# A helical minibinder on a Cro/CI family regulator

The binder covered a short helix and its flanking residues on a Cro/CI family transcriptional regulator from Bacillota, a surface where nonpolar side chains lay among charged ones. The binder itself had 77 residues and two helices.

Target sequence: MRKKKKSSFESSIHVYRAMARMTQQDLANRVGVSRQTIIQLERNKYNPSLLLAHDIANVFGVTIDDVFTFKETLNDDVEQEA

Starting binder: NLREILEVMQERLAKLFRAYKKRRKLLRKGGKNNPDLVRKYRAHKRKLYRLASFVDVLTEAVEEEEREEEEEEEEEQ

Predicted complex (target, then binder):
């Protein structure tokens, strides 16, 4: 099945954690989820709820858009038309 | 010395991240139509992510040392 054009995103959580000297467990504790949930978010295997995404962004003092990047809008794939 | 290395690498990561945010802002303002800017952005993002992964490894190592120090202090009491 060929890749379809639709909205998707990936997280930069692991970058923000590294800058804050924060482990996966530390972040999980701050936002009230399991460490496994943070692992899955960093692997882009989990779409967080809006509230969870908001809480994560708040931990780092940034917006949801700063942490979660829509691939379609940044041409992360080799598509010639955005 | 592991903590000193971690501190240095975190400072470098913060600088690289600020540059990354500037490049991302330029792309959002209209740089998406320029393939060279997109390519530079992706290369910079890759460098950022590699440094962040390295810092993450260092963070785990420092946390392990702190856990071992804490355990030794508790046993000495």
């Amino acid at each position: 099945m060929r890749k379809k054009k639709k909205s998707s995103f990936e997280s930069s959580i692991h970058v923000y954690r590294a800058m804050a000297r924060m482990t996966q467990q530390d972040l999980a504790n701050r936002v009230g989820v399991s460490r496994q949930t943070i692992i899955q978010l960093e692997r882009n295997k989990y779409n967080p709820s809006l509230l969870l995404a908001h809480d994560i962004a708040n931990v780092f003092g940034v917006t949801i858009d700063d942490v979660f990047t829509f691939k379609e809008t940044l041409n992360d794939d080799v598509e010639q038309e955005a | 010395n592991l903590r000193e290395i971690l501190e240095v690498m975190q400072e470098r990561l913060a600088k690289l991240f600020r540059a990354y945010k500037k490049r991302r802002k330029l792309l959002r303002k209209g740089g998406k139509n320029n393939p060279d800017l997109v390519r530079k952005y992706r290369a910079h993002k890759r460098k950022l992510y590699r440094l962040a992964s390295f810092v993450d490894v260092l963070t785990e190592a420092v946390e392990e040392e702190e856990r071992e120090e804490e355990e030794e202090e508790e046993e000495e009491q």

All structures and outcomes were computed, and none was confirmed by experiment. Each variant was compared with its parent, the best design up to that point. Swaps always refer to the binder.

## Along the target helix, from V15 to R21

L6I altered a first-helix leucine that rested against target R21. Under this swap, predicted affinity did not move appreciably, and the parent stayed. Isoleucine only grazed R21, and binder E66 lost its salt bridge to that arginine, suggesting that neither contact mattered much.

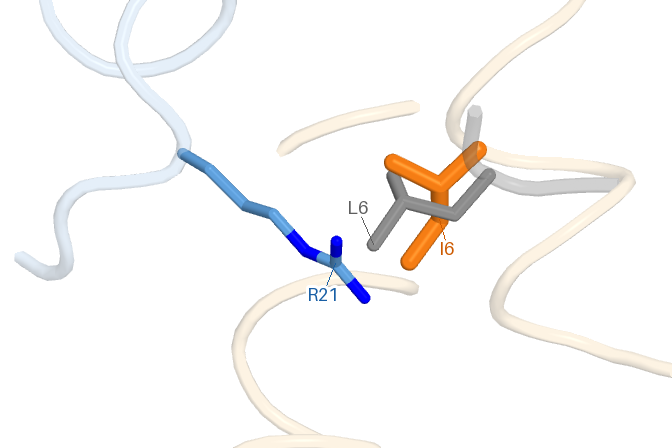
L6I beside target R21, with the old side chain in gray, the new one in orange and target residues in blue. Here and below, any dashes link polar atoms that lie close in one sampled model; the discussion ignores those that don't recur across predictions.

L48K replaced a second-helix leucine lying against target V15. It produced much weaker predicted binding and was dropped. The binder could no longer be placed with confidence, probably because a charged lysine made a poor partner for the nonpolar valine.

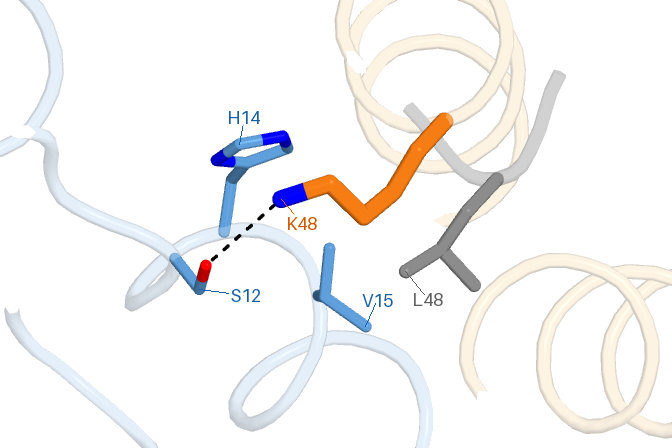
L48K with target S12, H14 and V15.

D56N removed the charge from a second-helix aspartate that formed a salt bridge with target R17. Predicted affinity improved greatly, and this variant became the parent. Asparagine hydrogen-bonded to the backbone of target H14 and A18 and nestled against A18. Its amide can donate hydrogen bonds, as a carboxylate cannot, and is cheaper to bury, which plausibly outweighed the lost ion pair.

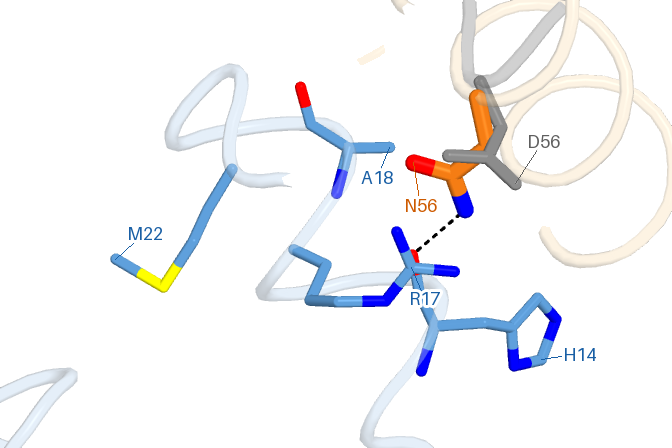
D56N with target H14, R17, A18 and M22.

T59I+E60D changed a threonine lying on target R21 and a glutamate that skimmed target T23. The pair pushed predicted binding upward, and both swaps were carried forward. I59 contacted target A18 as well as R21, D60 remained marginal, and binder N56 gained a hydrogen bond to target R17. Broader nonpolar contact by isoleucine was a likely cause, though neither swap was tested alone.

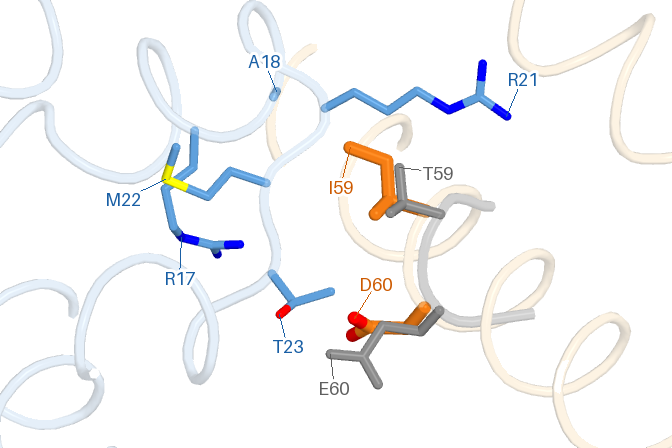
T59I+E60D with target R17, A18, R21, M22 and T23.

## The binder's two helices and their connecting loop

L27I concerned a first-helix leucine with no lasting target contact. Predicted binding was essentially unaffected, so the parent was retained. Isoleucine also stayed clear of the target, which presumably explained the indifference.

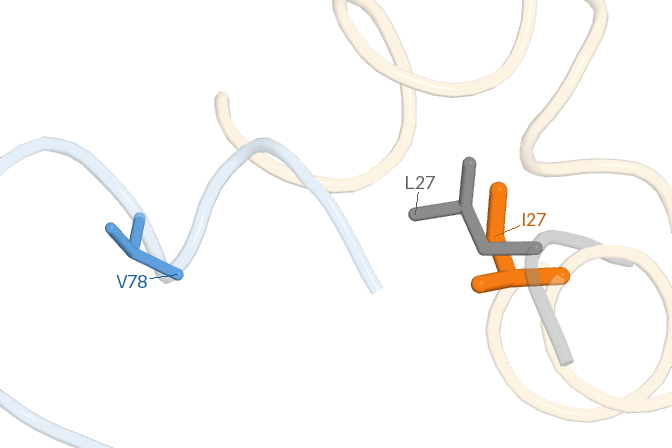
L27I with target V78.

L6Y+V38I+N56F changed the leucine on target R21, a valine away from the interface, and the asparagine bonded to target H14, R17 and A18. This variant was predicted to be a far weaker binder and was discarded. No reliable complex emerged. Phenylalanine could not make asparagine's hydrogen bonds and may have been too bulky, although the other swaps could have contributed.

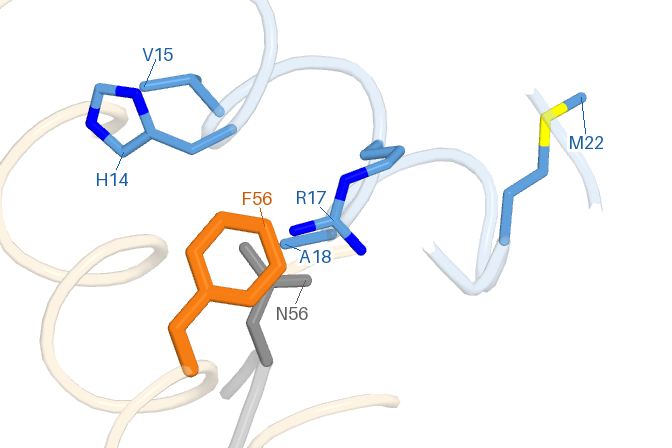
N56F with target H14, V15, R17, A18 and M22.

K29L replaced a first-helix lysine that made no persistent contact. Under it, computed affinity held about level, and the parent stood. Leucine found no partner either, so the added hydrophobicity apparently went unused.

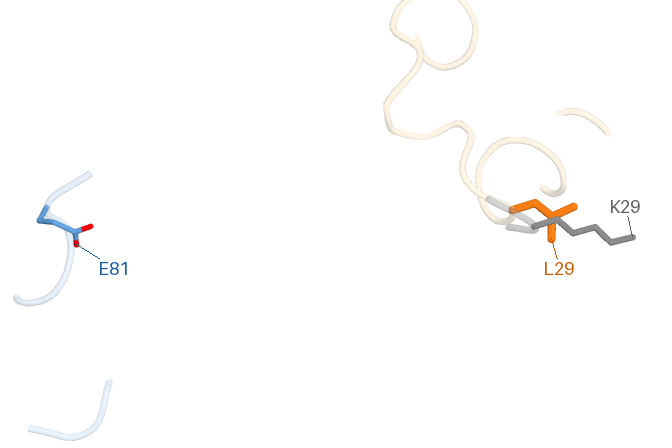
K29L with target E81.

## Around target E10, H14 and D65

R28Y+K45Y replaced a first-helix arginine bonded to the backbone of target D65 and a second-helix lysine salt-bridged to target E10. The result was much weaker predicted binding, and neither swap was kept. The binder's placement became uncertain. Removing positive charges near acidic residues was a plausible cause, but their separate roles were unresolved.

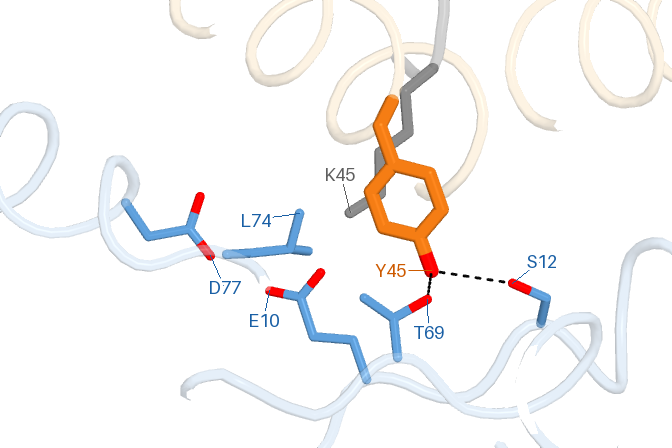
K45Y with target E10, S12, T69, L74 and D77.

K32T+K45H+D60S changed a loop lysine by then without a stable contact, the lysine paired with target E10, and the aspartate at the edge of target T23. Predicted affinity was sharply reduced, and the variant was set aside. T32 touched target L74, S60 made no lasting contact, and H45 lay against E10 without a salt bridge. Binder Y49 also lost contact with target V15, and binder N56 its bond to target R17. Both variants lacking K45 fared badly, which implicated its charge without isolating it.

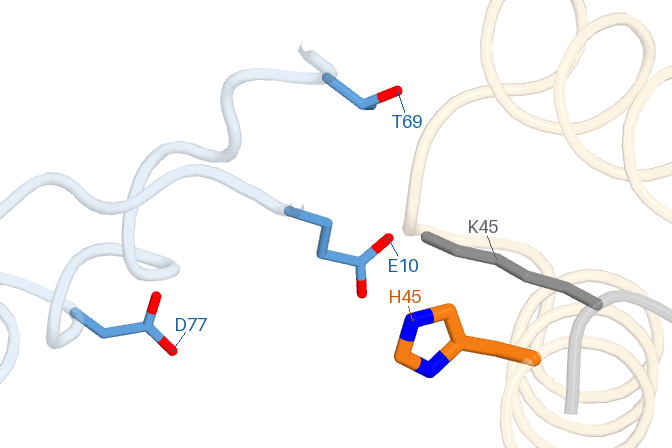
K45H with target E10, T69 and D77.

A52Q+E63L altered two second-helix residues, an alanine set against target H14 and V15 and a glutamate brushing target T23. Together they drove predicted binding far downward and were abandoned. With no dependable structure, the cause could only be inferred: glutamine may not have fitted the space that a methyl group had filled.

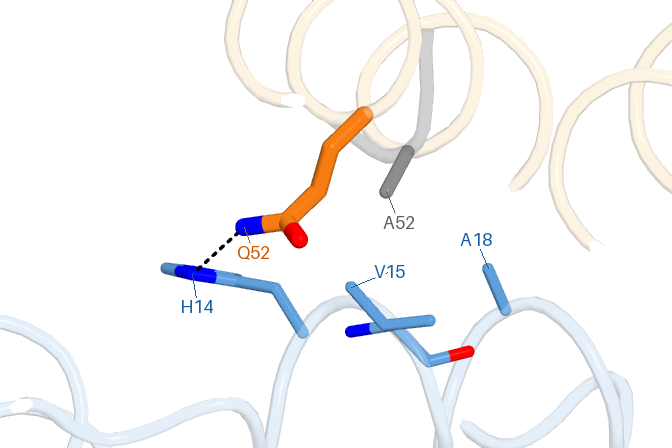
A52Q with target H14, V15 and A18.

Q10H+N33G+Y49F changed a first-helix glutamine bonded to the backbone of target A18, a noncontacting loop asparagine, and a second-helix tyrosine spread across target E10, S12, H14 and V15. Predicted binding improved, and all three swaps entered the parent. H10 hydrogen-bonded to the backbone of target A18 and M19 and leaned on M19 and R21. F49 kept the tyrosine's packing partners and made a backbone hydrogen bond to target H14, while G33 remained out of contact.

Elsewhere, binder E7 paired with target R21, binder R28 with target D66, and binder A14 met target M19. Binder L6 left target R21, and binder N56 lost its bond to the target A18 backbone. Histidine's combination of a flat ring and hydrogen bonding may have helped, but no swap could be credited alone.

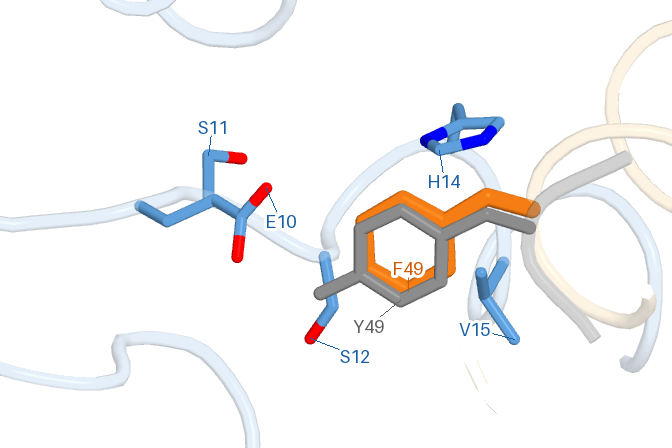
Y49F with target E10, S11, S12, H14 and V15.

## Target A18, M19 and their surroundings

L51A shortened a second-helix leucine that had no regular target contact. The variant was predicted to bind about as well as the parent, which remained in place. Alanine likewise made no contact. Binder A14 lost touch with target M19, apparently at little cost.

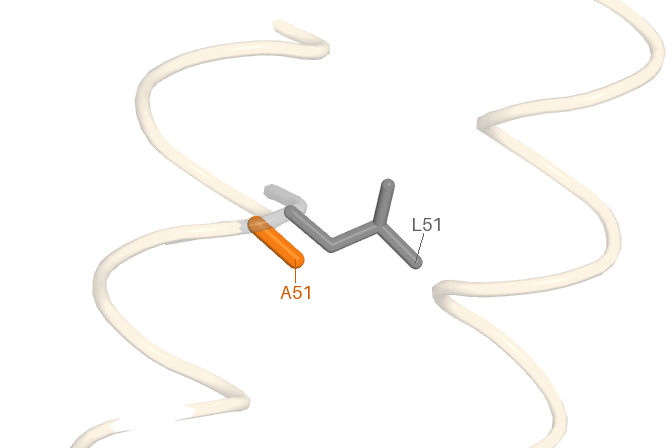
L51A, with no target residue near enough to be drawn.

N1S+H10L+D60E changed the noncontacting terminal asparagine, the histidine engaging target A18, M19 and R21, and the aspartate bordering target T23. Under these swaps, predicted affinity fell steeply, and they were rejected. No convincing complex formed. Since glutamate had occupied position 60 in earlier parents, suspicion fell on leucine, whose side chain could not hydrogen-bond to the target backbone.

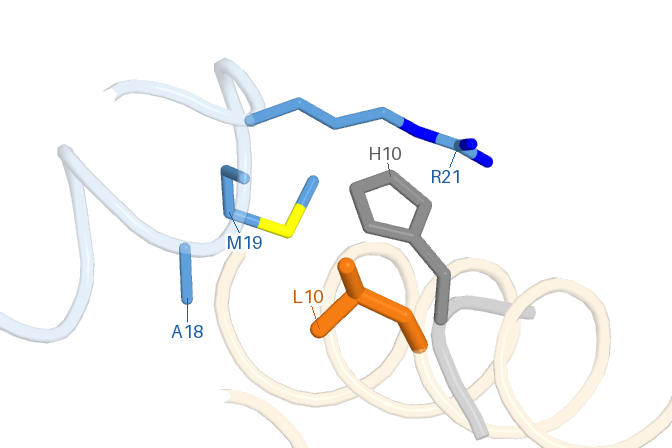
H10L, laid onto the parent's pose, with target A18, M19 and R21.

I5E+V55A replaced a first-helix isoleucine outside the interface and a second-helix valine resting on target A18. The pair produced weaker predicted binding and was not retained. E5 made no stable contact, A55 scarcely reached A18, and binder A14 lost its contact with target M19. Thinner packing over A18 was a likely explanation, though an indirect effect of E5 was possible.

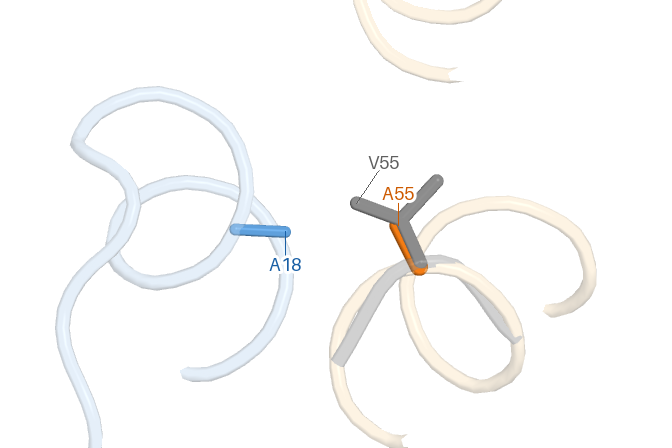
V55A with target A18.

A14M+S53D+E63R changed the alanine on target M19, a serine grazing target H14, and a glutamate near the like charge of target D26. Predicted affinity was greatly reduced, and the parent was kept. The binding position became unreliable. Any relief of repulsion by arginine may have been outweighed by crowding from methionine or by aspartate's charge, but the contacts could not settle this.

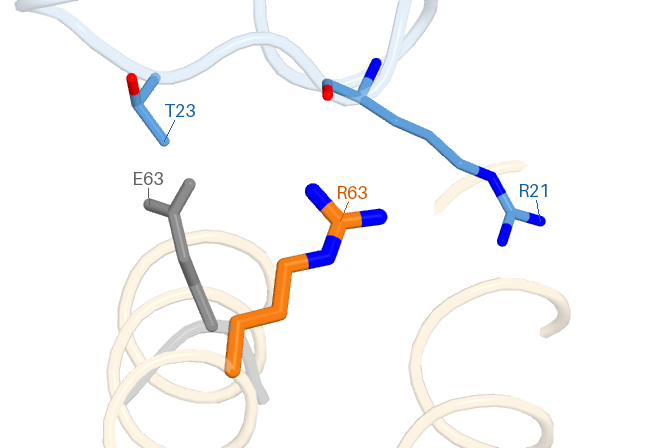
E63R, laid onto the parent's pose, with target R21 and T23.

K21Q+E76D altered a first-helix lysine and a second-helix glutamate, neither in lasting contact with the target. The pair left predicted binding about where it was and was not adopted. Q21 brushed target Y16, D76 stayed clear, and binder N56 regained its bond to the target A18 backbone. Binder R24 and R28 gained or lost hydrogen bonds around target D65, D66 and T69, changes that may have roughly cancelled.

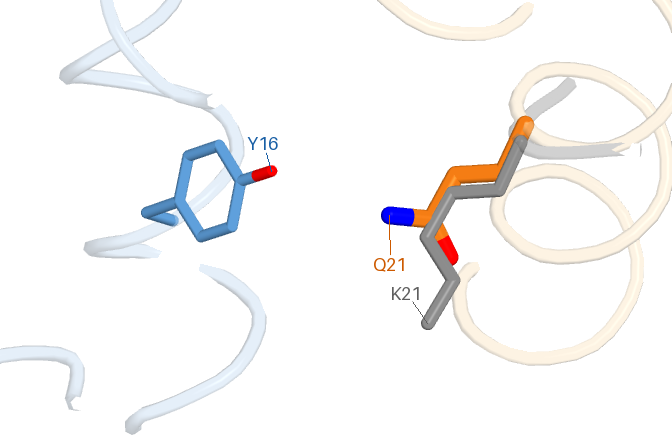
K21Q with target Y16.

## The interface as a whole

The best design combined D56N, T59I+E60D and Q10H+N33G+Y49F. It had a confidently modelled interface and was predicted to bind far better than the starting binder.

Final binder: NLREILEVMHERLAKLFRAYKKRRKLLRKGGKGNPDLVRKYRAHKRKLFRLASFVNVLIDAVEEEEREEEEEEEEEQ

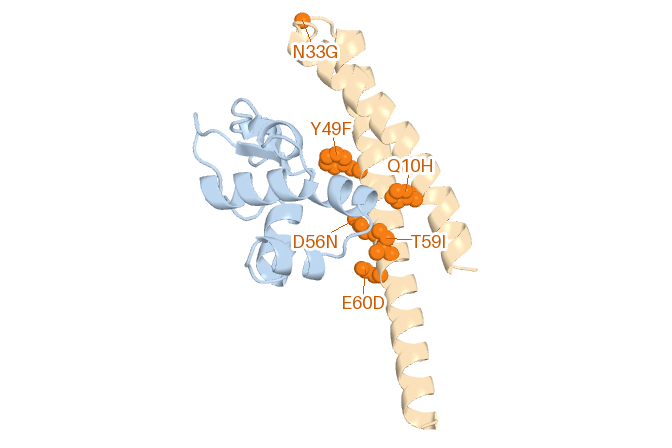
The whole final complex, with the target in pale blue, the binder in pale orange and side chains that differ from the start as orange spheres.

The predictions favored nonpolar cover over target V15, A18 and M19, supplied by binder L13, F17, L48, F49, V55 and I59, with a small alanine at position 52. Within that cover, they favored polar side chains able to hydrogen-bond to the target backbone: asparagine at binder position 56, the only gain traced to a single swap, and probably histidine at 10. Complementary charges lined the rim, with binder K45 meeting target E10, binder E7 meeting target R21, and binder R24 and R28 meeting target D66.

The clearest things to avoid were lysine at binder position 48 and a return to aspartate at 56. Combined swaps also argued, less directly, against bulk at 14, 52 or 56, leucine at 10, a smaller residue at 55, and loss of the positive charge at 45. Swaps at binder positions 27, 29 and 51, away from the contact surface, offered no predicted gain.